# A nanobody against a Streptomyces caspase family protein

An aspartate sits midway along the site on this target, its negative charge projecting from a helix beside an alanine and an isoleucine. A proline-bearing loop follows the helix, and a strand runs nearby. The target is a caspase family protein from Streptomyces, possibly just one domain of it, and the binder is a nanobody. Every structure and every effect on binding described here is a computational prediction, not a measurement.

Target sequence: MSVLPDPGASRAVLIGTSRYDHLEQLPAVSNNLTALADLLIGPLSLRMSTPHVTVVENPPDPATVMDPLRQAAAEATDTLIVYYAGHGLIDLHDALTLALPHTQPG

Starting nanobody: EVQLVESGGGLVQAGGSLRLSCAASGSISSRVISRWYRQAPGKQRELVASISYSGGTEYVDSVKGRFTISRDNAENTLYLQMNSLKPEDTAVYYCWDLRLNGQLSEYWGQGTQVTVSS

The predicted pose of the binder on its target:
């Protein structure tokens, strides 16, 4: 039994990186972002309004990701949906990091 | 920049048919969702029909069975086939696209008048 998010009180930030300078390209990521945006906004969906769903494709730097996240977190009173599609890398401290277009391996 | 231009509106007698077209121009970008809205004088703009990138459709109850939304991705065009038109369908019809090009962006057409006489 699931309780669906309230579309007026919820926010979504969908992040995807499909193009990389130094890592394998992930061309399917754009389709994932499109499909998820459709599930949130489109017909037969959660019926979220467009301003409540932010998509960031191929962000050039961390600030381009973090600014919409901060705004959505401040505005969400029911549910904050955060989605990332892209490469993950393990750094020297065994922490998972999420790669952006300019990320260098190592 | 994407620009949407509607065509195919006009005056038609009740029971008649019209096919609206919405041609997109400018930068090529992925369509996520396309919709037709309408606004009759003195009323709020209302959703008429919606189509997702996967082909799923939805219609307002008053047009189900009479109107069909479709699109041609190769021609970058959205259509609304309107059959069995009623005077209550009189409105300005607007196309709307939600597209992904780095971010989600909404685009509206200028509107085309549909007038259905009794």
């Amino acid at each position: 039994m699931s309780v669906l998010p309230d579309p007026g009180a919820s926010r979504a930030v969908l992040i995807g990186t499909s193009r990389y300078d130094h890592l394998e390209q992930l061309p399917a990521v754009s389709n994932n972002l499109t499909a998820l945006a459709d599930l949130l906004i489109g017909p037969l969906s959660l019926r979220m309004s467009t301003p409540h769903v932010t998509v960031v494709e191929n962000p050039p730097d961390p600030a381009t990701v973090m600014d919409p996240l901060r705004q959505a977190a401040a505005e969400a009173t029911d549910t904050l949906i955060v989605y990332y599609a892209g490469h993950g890398l393990i750094d020297l401290h065994d922490a998972l990091t999420l790669a952006l277009p300019h990320t260098q391996p190592g | 920049e994407v620009q949407l231009v509607e065509s195919g509106g006009g005056l038609v007698q009740a029971g008649g048919s019209l096919r609206l077209s919405c041609a997109a121009s400018g930068s090529i970008s992925s369509r996520v969702i396309s919709r037709w809205y309408r606004q009759a004088p003195g009323k709020q703009r209302e959703l008429v029909a919606s189509i997702s990138y996967s082909g799923g459709t939805e219609y307002v109850d008053s047009v189900k069975g009479r109107f069909t939304i479709s699109r041609d991705n190769a021609e970058n065009t959205l259509y609304l086939q309107m059959n069995s038109l009623k005077p209550e369908d009189t409105a300005v019809y607007y196309c709307w696209d939600l597209r992904l090009n780095g971010q989600l962006s909404e685009y509206w057409g200028q509107g085309t008048q549909v007038t259905v006489s009794s």

Numbering runs sequentially along each chain and follows no antibody scheme. Initially, the binder's CDR1 loop lies along the helix, CDR2 meets the helix and the proline loop, and CDR3 reaches across to the strand. Each design adds mutations to the template, meaning the best design so far, and is compared with it.

## The helix and its neighboring strand

The first design puts lysine in place of Ser30 in CDR1 and asparagine in place of Ser54 in CDR2. The binder's Ser30 has no lasting contact, and Ser54 only grazes target Asp38. The pair is predicted to favor binding, and this design becomes the template. Lys30 hydrogen-bonds to target Asn31 and rests against target Thr34, while Asn54 makes no stable contact. Lysine's longer reach plausibly explains the gain, although neither mutation is tested alone.

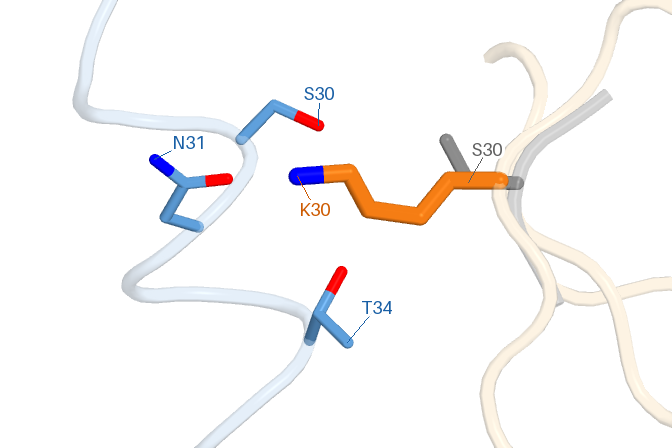
Lysine in place of binder Ser30, with the old side chain gray, the new one orange, and target Ser30, Asn31 and Thr34 blue. In every panel, a dashed line is a polar contact in that particular model; a bond that most other predictions lack is treated as absent in the text.

In CDR3, the next design has aspartate in place of Leu100 and tyrosine in place of Leu104. Both leucines lie against target Val55, and Leu104 also touches target Ala37. Predicted binding comes out far weaker than for the template. The binder cannot be placed with confidence, so there are no new contacts to interpret. A charge beside a nonpolar patch could be costly, as could a bulky ring in a space fitted to leucine.

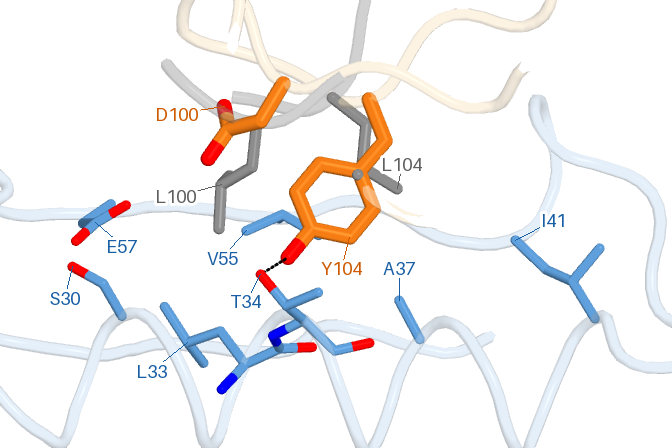
Aspartate in place of Leu100 and tyrosine in place of Leu104, with target residues including Leu33, Ala37, Val55 and Glu57.

Asparagine in place of Ser50 in CDR2 comes with tyrosine in place of Gly102 in CDR3. Ser50 brushes target Pro43, and Gly102 uses its backbone to hydrogen-bond with target Glu57. The computed verdict is neutral, and the template stays. Asn50 now lies against Pro43, but the binder's Ser52 loses its contact there and its Glu58 loses a salt bridge to target Arg47. Tyr102 keeps the bonds to Glu57, probably because they rely on main-chain atoms that tyrosine also has.

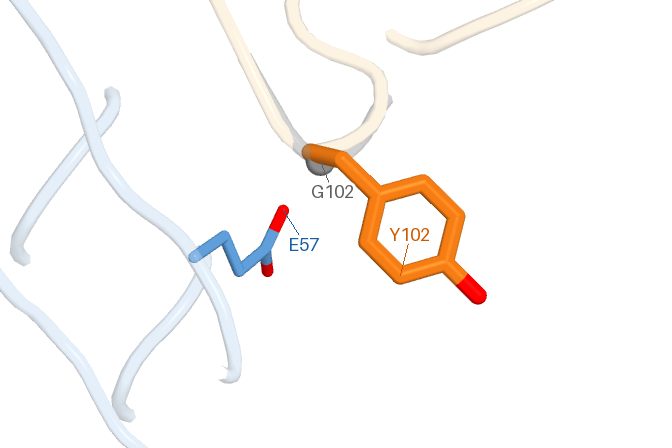
Tyrosine in place of binder Gly102, with target Glu57.

## CDR2 between Asp38 and Pro43

The binder's Ser52 rests against target Pro43. Threonine in place of Ser52, an addition of just one methyl group, pushes predicted binding sharply downward. Thr52 touches both Pro43 and target Asp38, while the binder's Arg35 loses its hydrogen bond to the backbone of target Ile41. The space may be so tight that even a small branch disturbs how the binder sits.

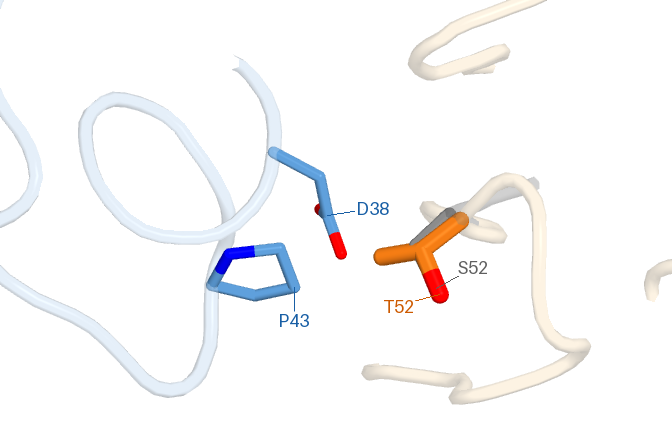
Threonine in place of binder Ser52, with target Asp38 and Pro43.

Lysine in place of Ser52 puts a long, positive side chain at the same contact with Pro43. The binder is predicted to hold the target much less firmly. Lys52 leaves the proline and lies against target Asp38 without forming a salt bridge. The binder's Glu106 gains a hydrogen bond to target Thr50, but the Arg35 bond disappears again. Lack of room is a reasonable inference for both threonine and lysine.

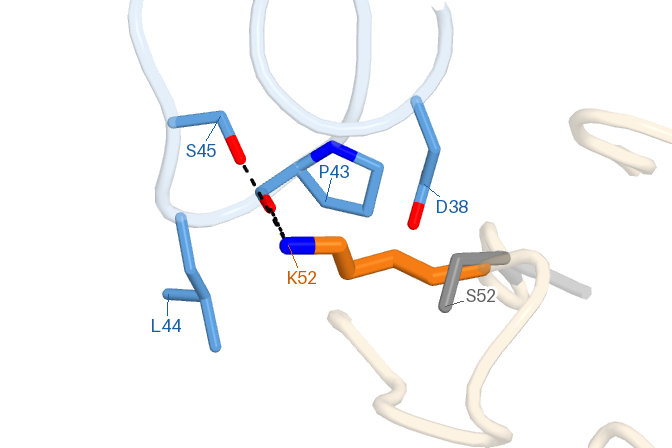
Lysine in place of binder Ser52, with target Asp38, Pro43, Leu44 and Ser45.

Another design pairs aspartate in place of Tyr53 in CDR2 with isoleucine in place of Leu98 in CDR3. Tyr53 covers target Thr34, Ala35 and Asp38, and Leu98 leans on target Ile41. Together the mutations are predicted to disfavor binding. Asp53 gives up that coverage for a backbone hydrogen bond to Asp38, and Ile98 touches target Thr50 instead of Ile41. Lost nonpolar contact at either position could be responsible, as could bringing two negative charges together.

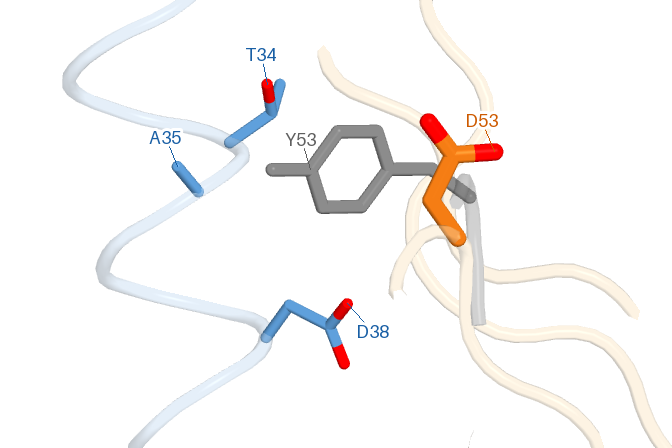
Aspartate in place of binder Tyr53, with target Thr34, Ala35 and Asp38.

## The face of the helix

Val32 of CDR1 sits against target Thr34 and Asp38, one helical turn apart. With alanine in place of Val32, computed binding comes out far weaker than for the template, and no reliable arrangement of the complex emerges. Alanine lacks valine's two methyl branches, which suggests that the binder depends on that bulk to seat itself on the helix.

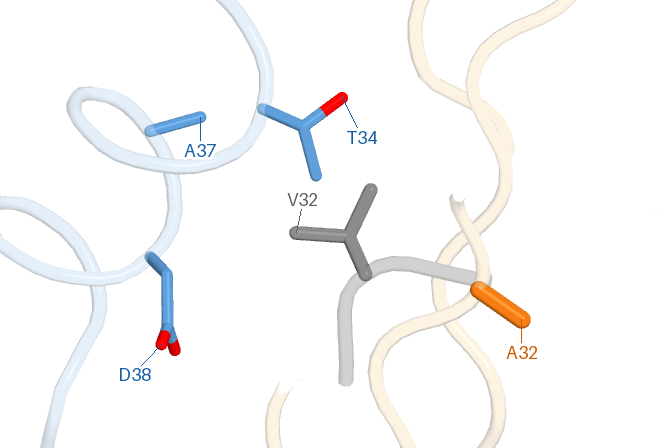
Alanine in place of binder Val32, with target Thr34, Ala37 and Asp38.

Isoleucine in place of Val32 changes the same helix contact, this time alongside tyrosine in place of Gly102, the residue bonded to target Glu57. The predicted verdict is no real change, so the template stands. Ile32 still touches target Thr34 and Asp38, and Tyr102 keeps the backbone-to-backbone bond with Glu57. Isoleucine branches close to the main chain just as valine does, so it probably fills the space that alanine leaves empty.

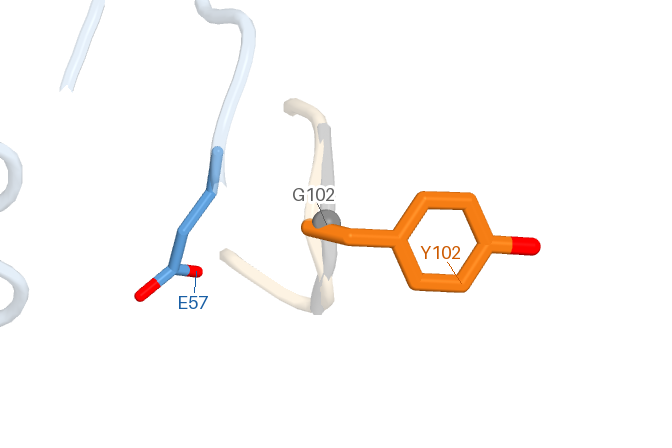
Tyrosine in place of binder Gly102, shown beside target Glu57.

Lysine in place of Tyr53 removes the binder's aromatic ring from target Thr34, Ala35 and Asp38. This moves predicted binding essentially nowhere, and the mutation is not kept. Lys53 covers the same residues and adds a hydrogen bond to Thr34. Its long carbon chain seems able to stand in for the ring, something the short, acidic aspartate does not do.

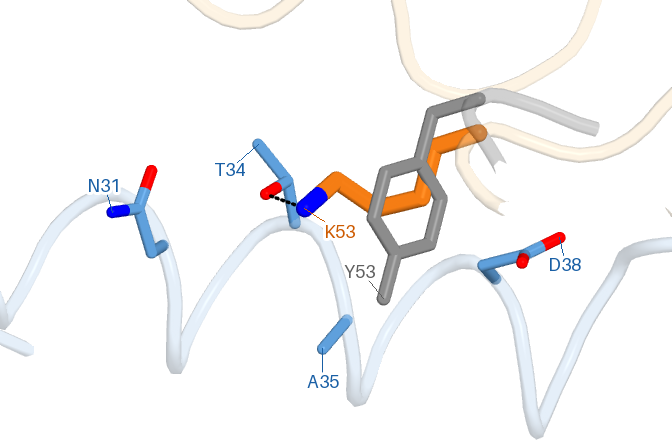
Lysine in place of binder Tyr53, with target Asn31, Thr34, Ala35 and Asp38.

## The Val55 patch and the proline loop

The binder's Leu104 spans target Ala37 on the helix and target Val55 on the strand. With asparagine in place of Leu104, the modelled binder holds the target much less firmly and has no dependable position on it. Asparagine resembles leucine in outline but is polar, and burying its amide against hydrocarbon would cost it hydrogen bonds to water. This single mutation points to a need for nonpolar character here.

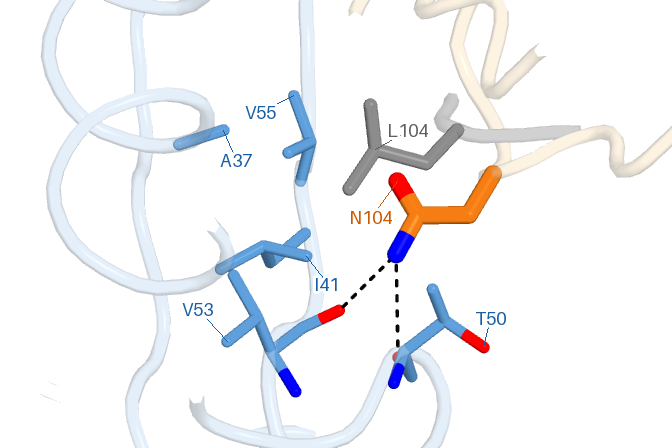
Asparagine in place of binder Leu104, with target Ala37, Ile41, Thr50, Val53 and Val55.

Methionine in place of Ser52 is combined with asparagine in place of Trp96 in CDR3. The serine contacts target Pro43, whereas the tryptophan only skims target Thr50. The combination is predicted to disfavor binding strongly. Met52 touches target Asp38, Pro43 and Leu44, and Asn96 has no lasting partner. Elsewhere, the binder loses its links from Ile33 to target Gly42, Arg35 to target Ile41, and Glu58 to target Arg47. Crowding at position 52 would fit, though removing the tryptophan may also affect the nanobody's own structure.

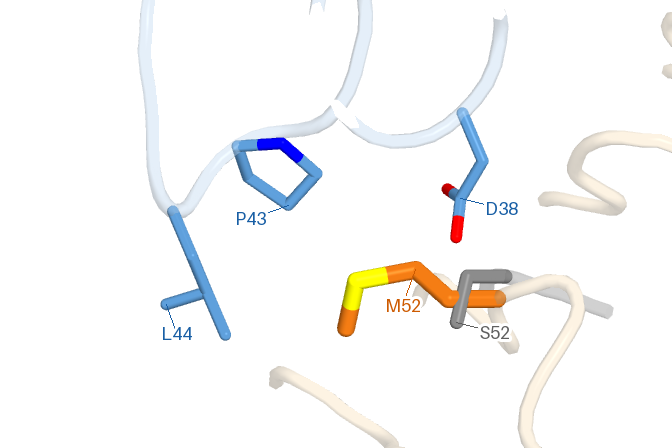
Methionine in place of binder Ser52, with target Asp38, Pro43 and Leu44.

In CDR3, glutamine in place of Leu100 accompanies tyrosine in place of Gln103. Leu100 rests on target Val55, which Gln103 scarcely reaches. Predicted binding comes out weaker than for the template. Gln100 stays against Val55 and hydrogen-bonds to target Glu57, while the binder's Gly102 gives up a bond to that residue and Tyr103 remains marginal. Both designs with a polar residue at position 100 fare worse, suggesting a preference for leucine, but each carries a second mutation.

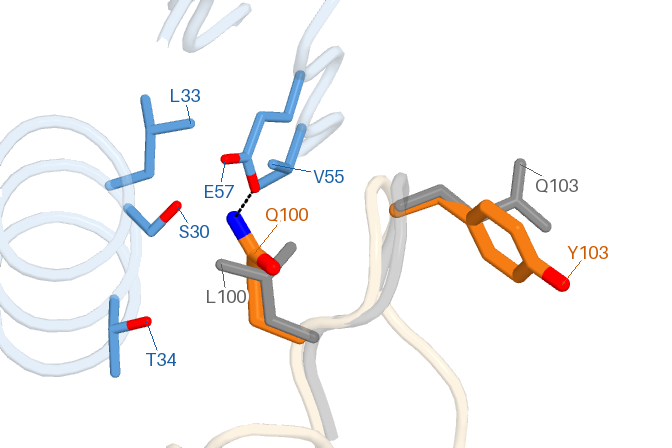
Glutamine in place of Leu100 and tyrosine in place of Gln103, with target residues including Leu33, Val55 and Glu57.

## CDR1 and CDR2 along the helix and loop

Arg31 of CDR1 makes only glancing contact with target Thr34. For asparagine in place of Arg31, the computed verdict is a gain, and this design becomes the template, carrying Lys30 and Asn54 with it. The binder's new Asn31 is just as peripheral as the arginine, and the only contact change is the loss of a hydrogen bond from binder Gly102 to target Glu57. The contacts do not explain the improvement.

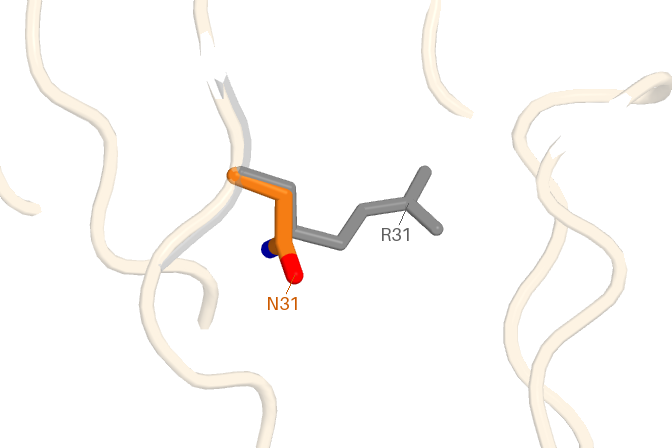
Asparagine in place of binder Arg31, with no target residue near enough to be drawn.

On this template, Ser52 still lies against target Pro43. Arginine in place of Ser52 drives predicted binding steeply downward. Arg52 leaves the proline, touches target Leu44 and forms a salt bridge with target Asp38. The binder's Arg35 keeps its bond to target Ile41, so losing that bond cannot account for every result at position 52. Excess size is the more consistent explanation, and a favorable charge pair apparently cannot offset it.

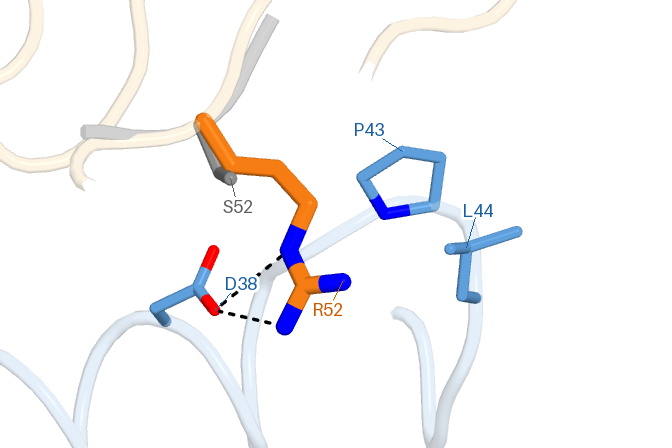
Arginine in place of binder Ser52, with target Asp38, Pro43 and Leu44.

Methionine in place of Val32 is next paired with valine in place of Ser52. In the template, Val32 touches target Thr34, Ala37 and Asp38, and Ser52 touches target Pro43. The binder is predicted to hold the target far less firmly, and its placement becomes uncertain. Valine has threonine's shape and could crowd position 52 in the same way, so this design says little about methionine at position 32.

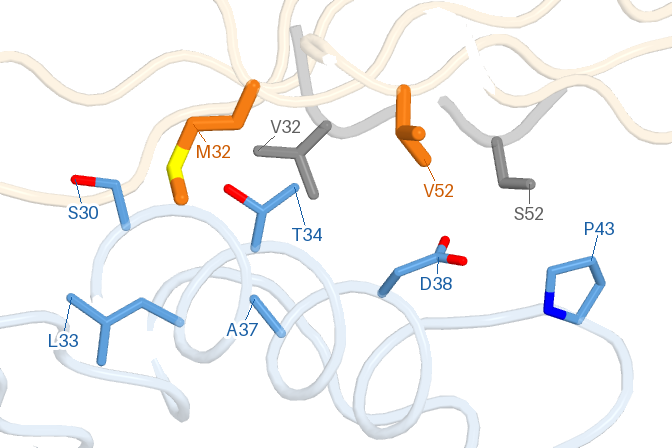
Methionine in place of Val32 and valine in place of Ser52, with target residues including Thr34, Ala37, Asp38 and Pro43.

Farther along CDR2, Thr57 only brushes target Pro43. Isoleucine in place of Thr57 has a neutral influence on predicted binding and is not carried forward. Ile57 stays at the margin, probably too exposed for its nonpolar surface to matter. Among the shifts elsewhere, binder Ser52 gains a hydrogen bond to target Asp38 and binder Arg35 loses its bond to target Ile41, further evidence that this bond alone does not decide the outcome.

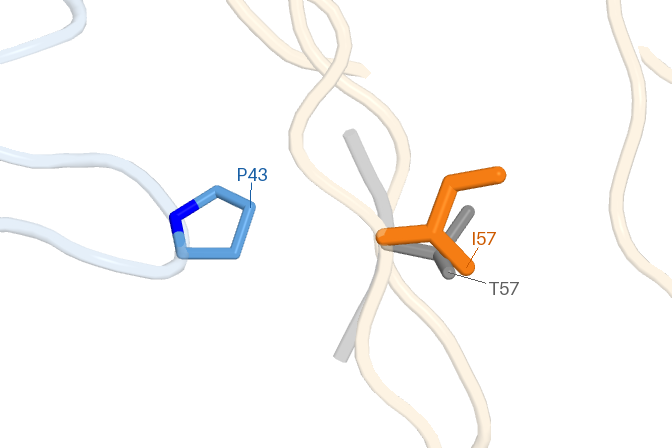
Isoleucine in place of binder Thr57, with target Pro43.

## The tip of CDR3

The binder's Gln103 has only a faint contact with target Val55. With glycine in place of Gln103, computed binding comes out about equal to that of the template, which is retained. Gly103 is equally marginal, and the neighboring Gly102 regains a hydrogen bond to target Glu57. Since the whole side chain can go, it likely contributes little.

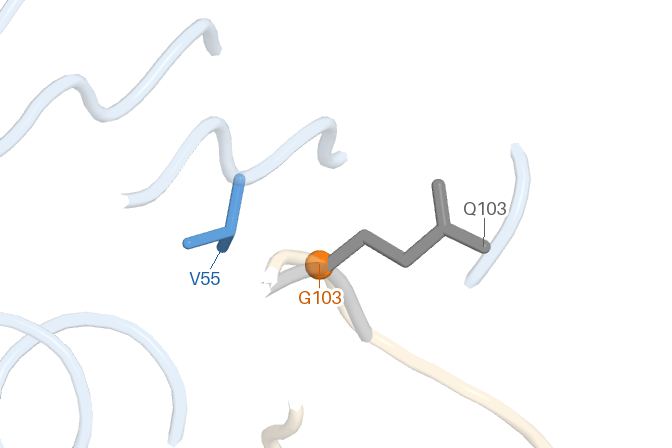
Glycine in place of binder Gln103, with target Val55.

Lysine in place of Asn101 is then combined with glycine in place of Gln103. Asn101 has no regular partner on the target, and Gln103 sits at the edge of target Val55. The predicted verdict is neutral, and neither mutation is kept. Lys101 finds no stable contact and Gly103 hardly meets Val55, so both positions probably face mostly solvent.

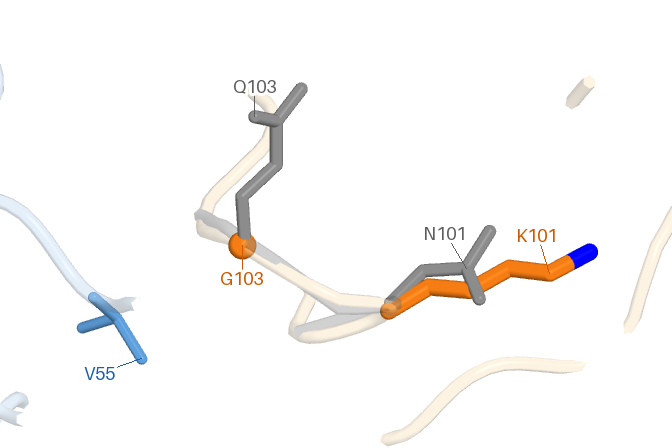
Lysine in place of Asn101 and glycine in place of Gln103 on the binder, with target Val55.

## The interface as a whole

The best design has lysine in place of Ser30, asparagine in place of Arg31 and asparagine in place of Ser54. Its predicted binding is far better than that of the starting nanobody, although the modelled interface is only moderately certain.

Final nanobody: EVQLVESGGGLVQAGGSLRLSCAASGSISKNVISRWYRQAPGKQRELVASISYNGGTEYVDSVKGRFTISRDNAENTLYLQMNSLKPEDTAVYYCWDLRLNGQLSEYWGQGTQVTVSS

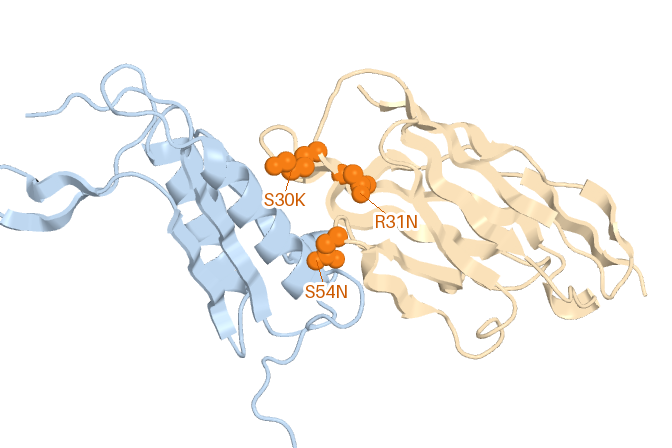
The whole final complex, with the target pale blue, the binder pale orange and the side chains that differ from the start as orange spheres.

The predictions favor a binder that covers the target's helix and the nonpolar patch beside it. At binder position 32, that means a branched hydrophobic side chain, valine or probably isoleucine, against target Thr34, Ala37 and Asp38. Position 53 appears to need enough length to lie along the helix, which tyrosine and lysine both supply. Leucine is favored at 104, between target Ala37 and Val55, and less conclusively at 100. Binder Ile33 and Leu98 meet target Ile41 in the best design, and position 102 bonds to target Glu57 through its backbone, accepting glycine or tyrosine.

At the rim, the predictions favor asparagine over arginine at binder position 31, and Lys30 together with Asn54, while positions 57, 101 and 103 look permissive. They argue against shrinking Val32, making the CDR3 leucines polar and, tentatively, placing an acid at 53. Most consistently, they favor a small serine at position 52 beside target Pro43: every larger residue tried there comes with a steep predicted loss, even one that forms a salt bridge with target Asp38.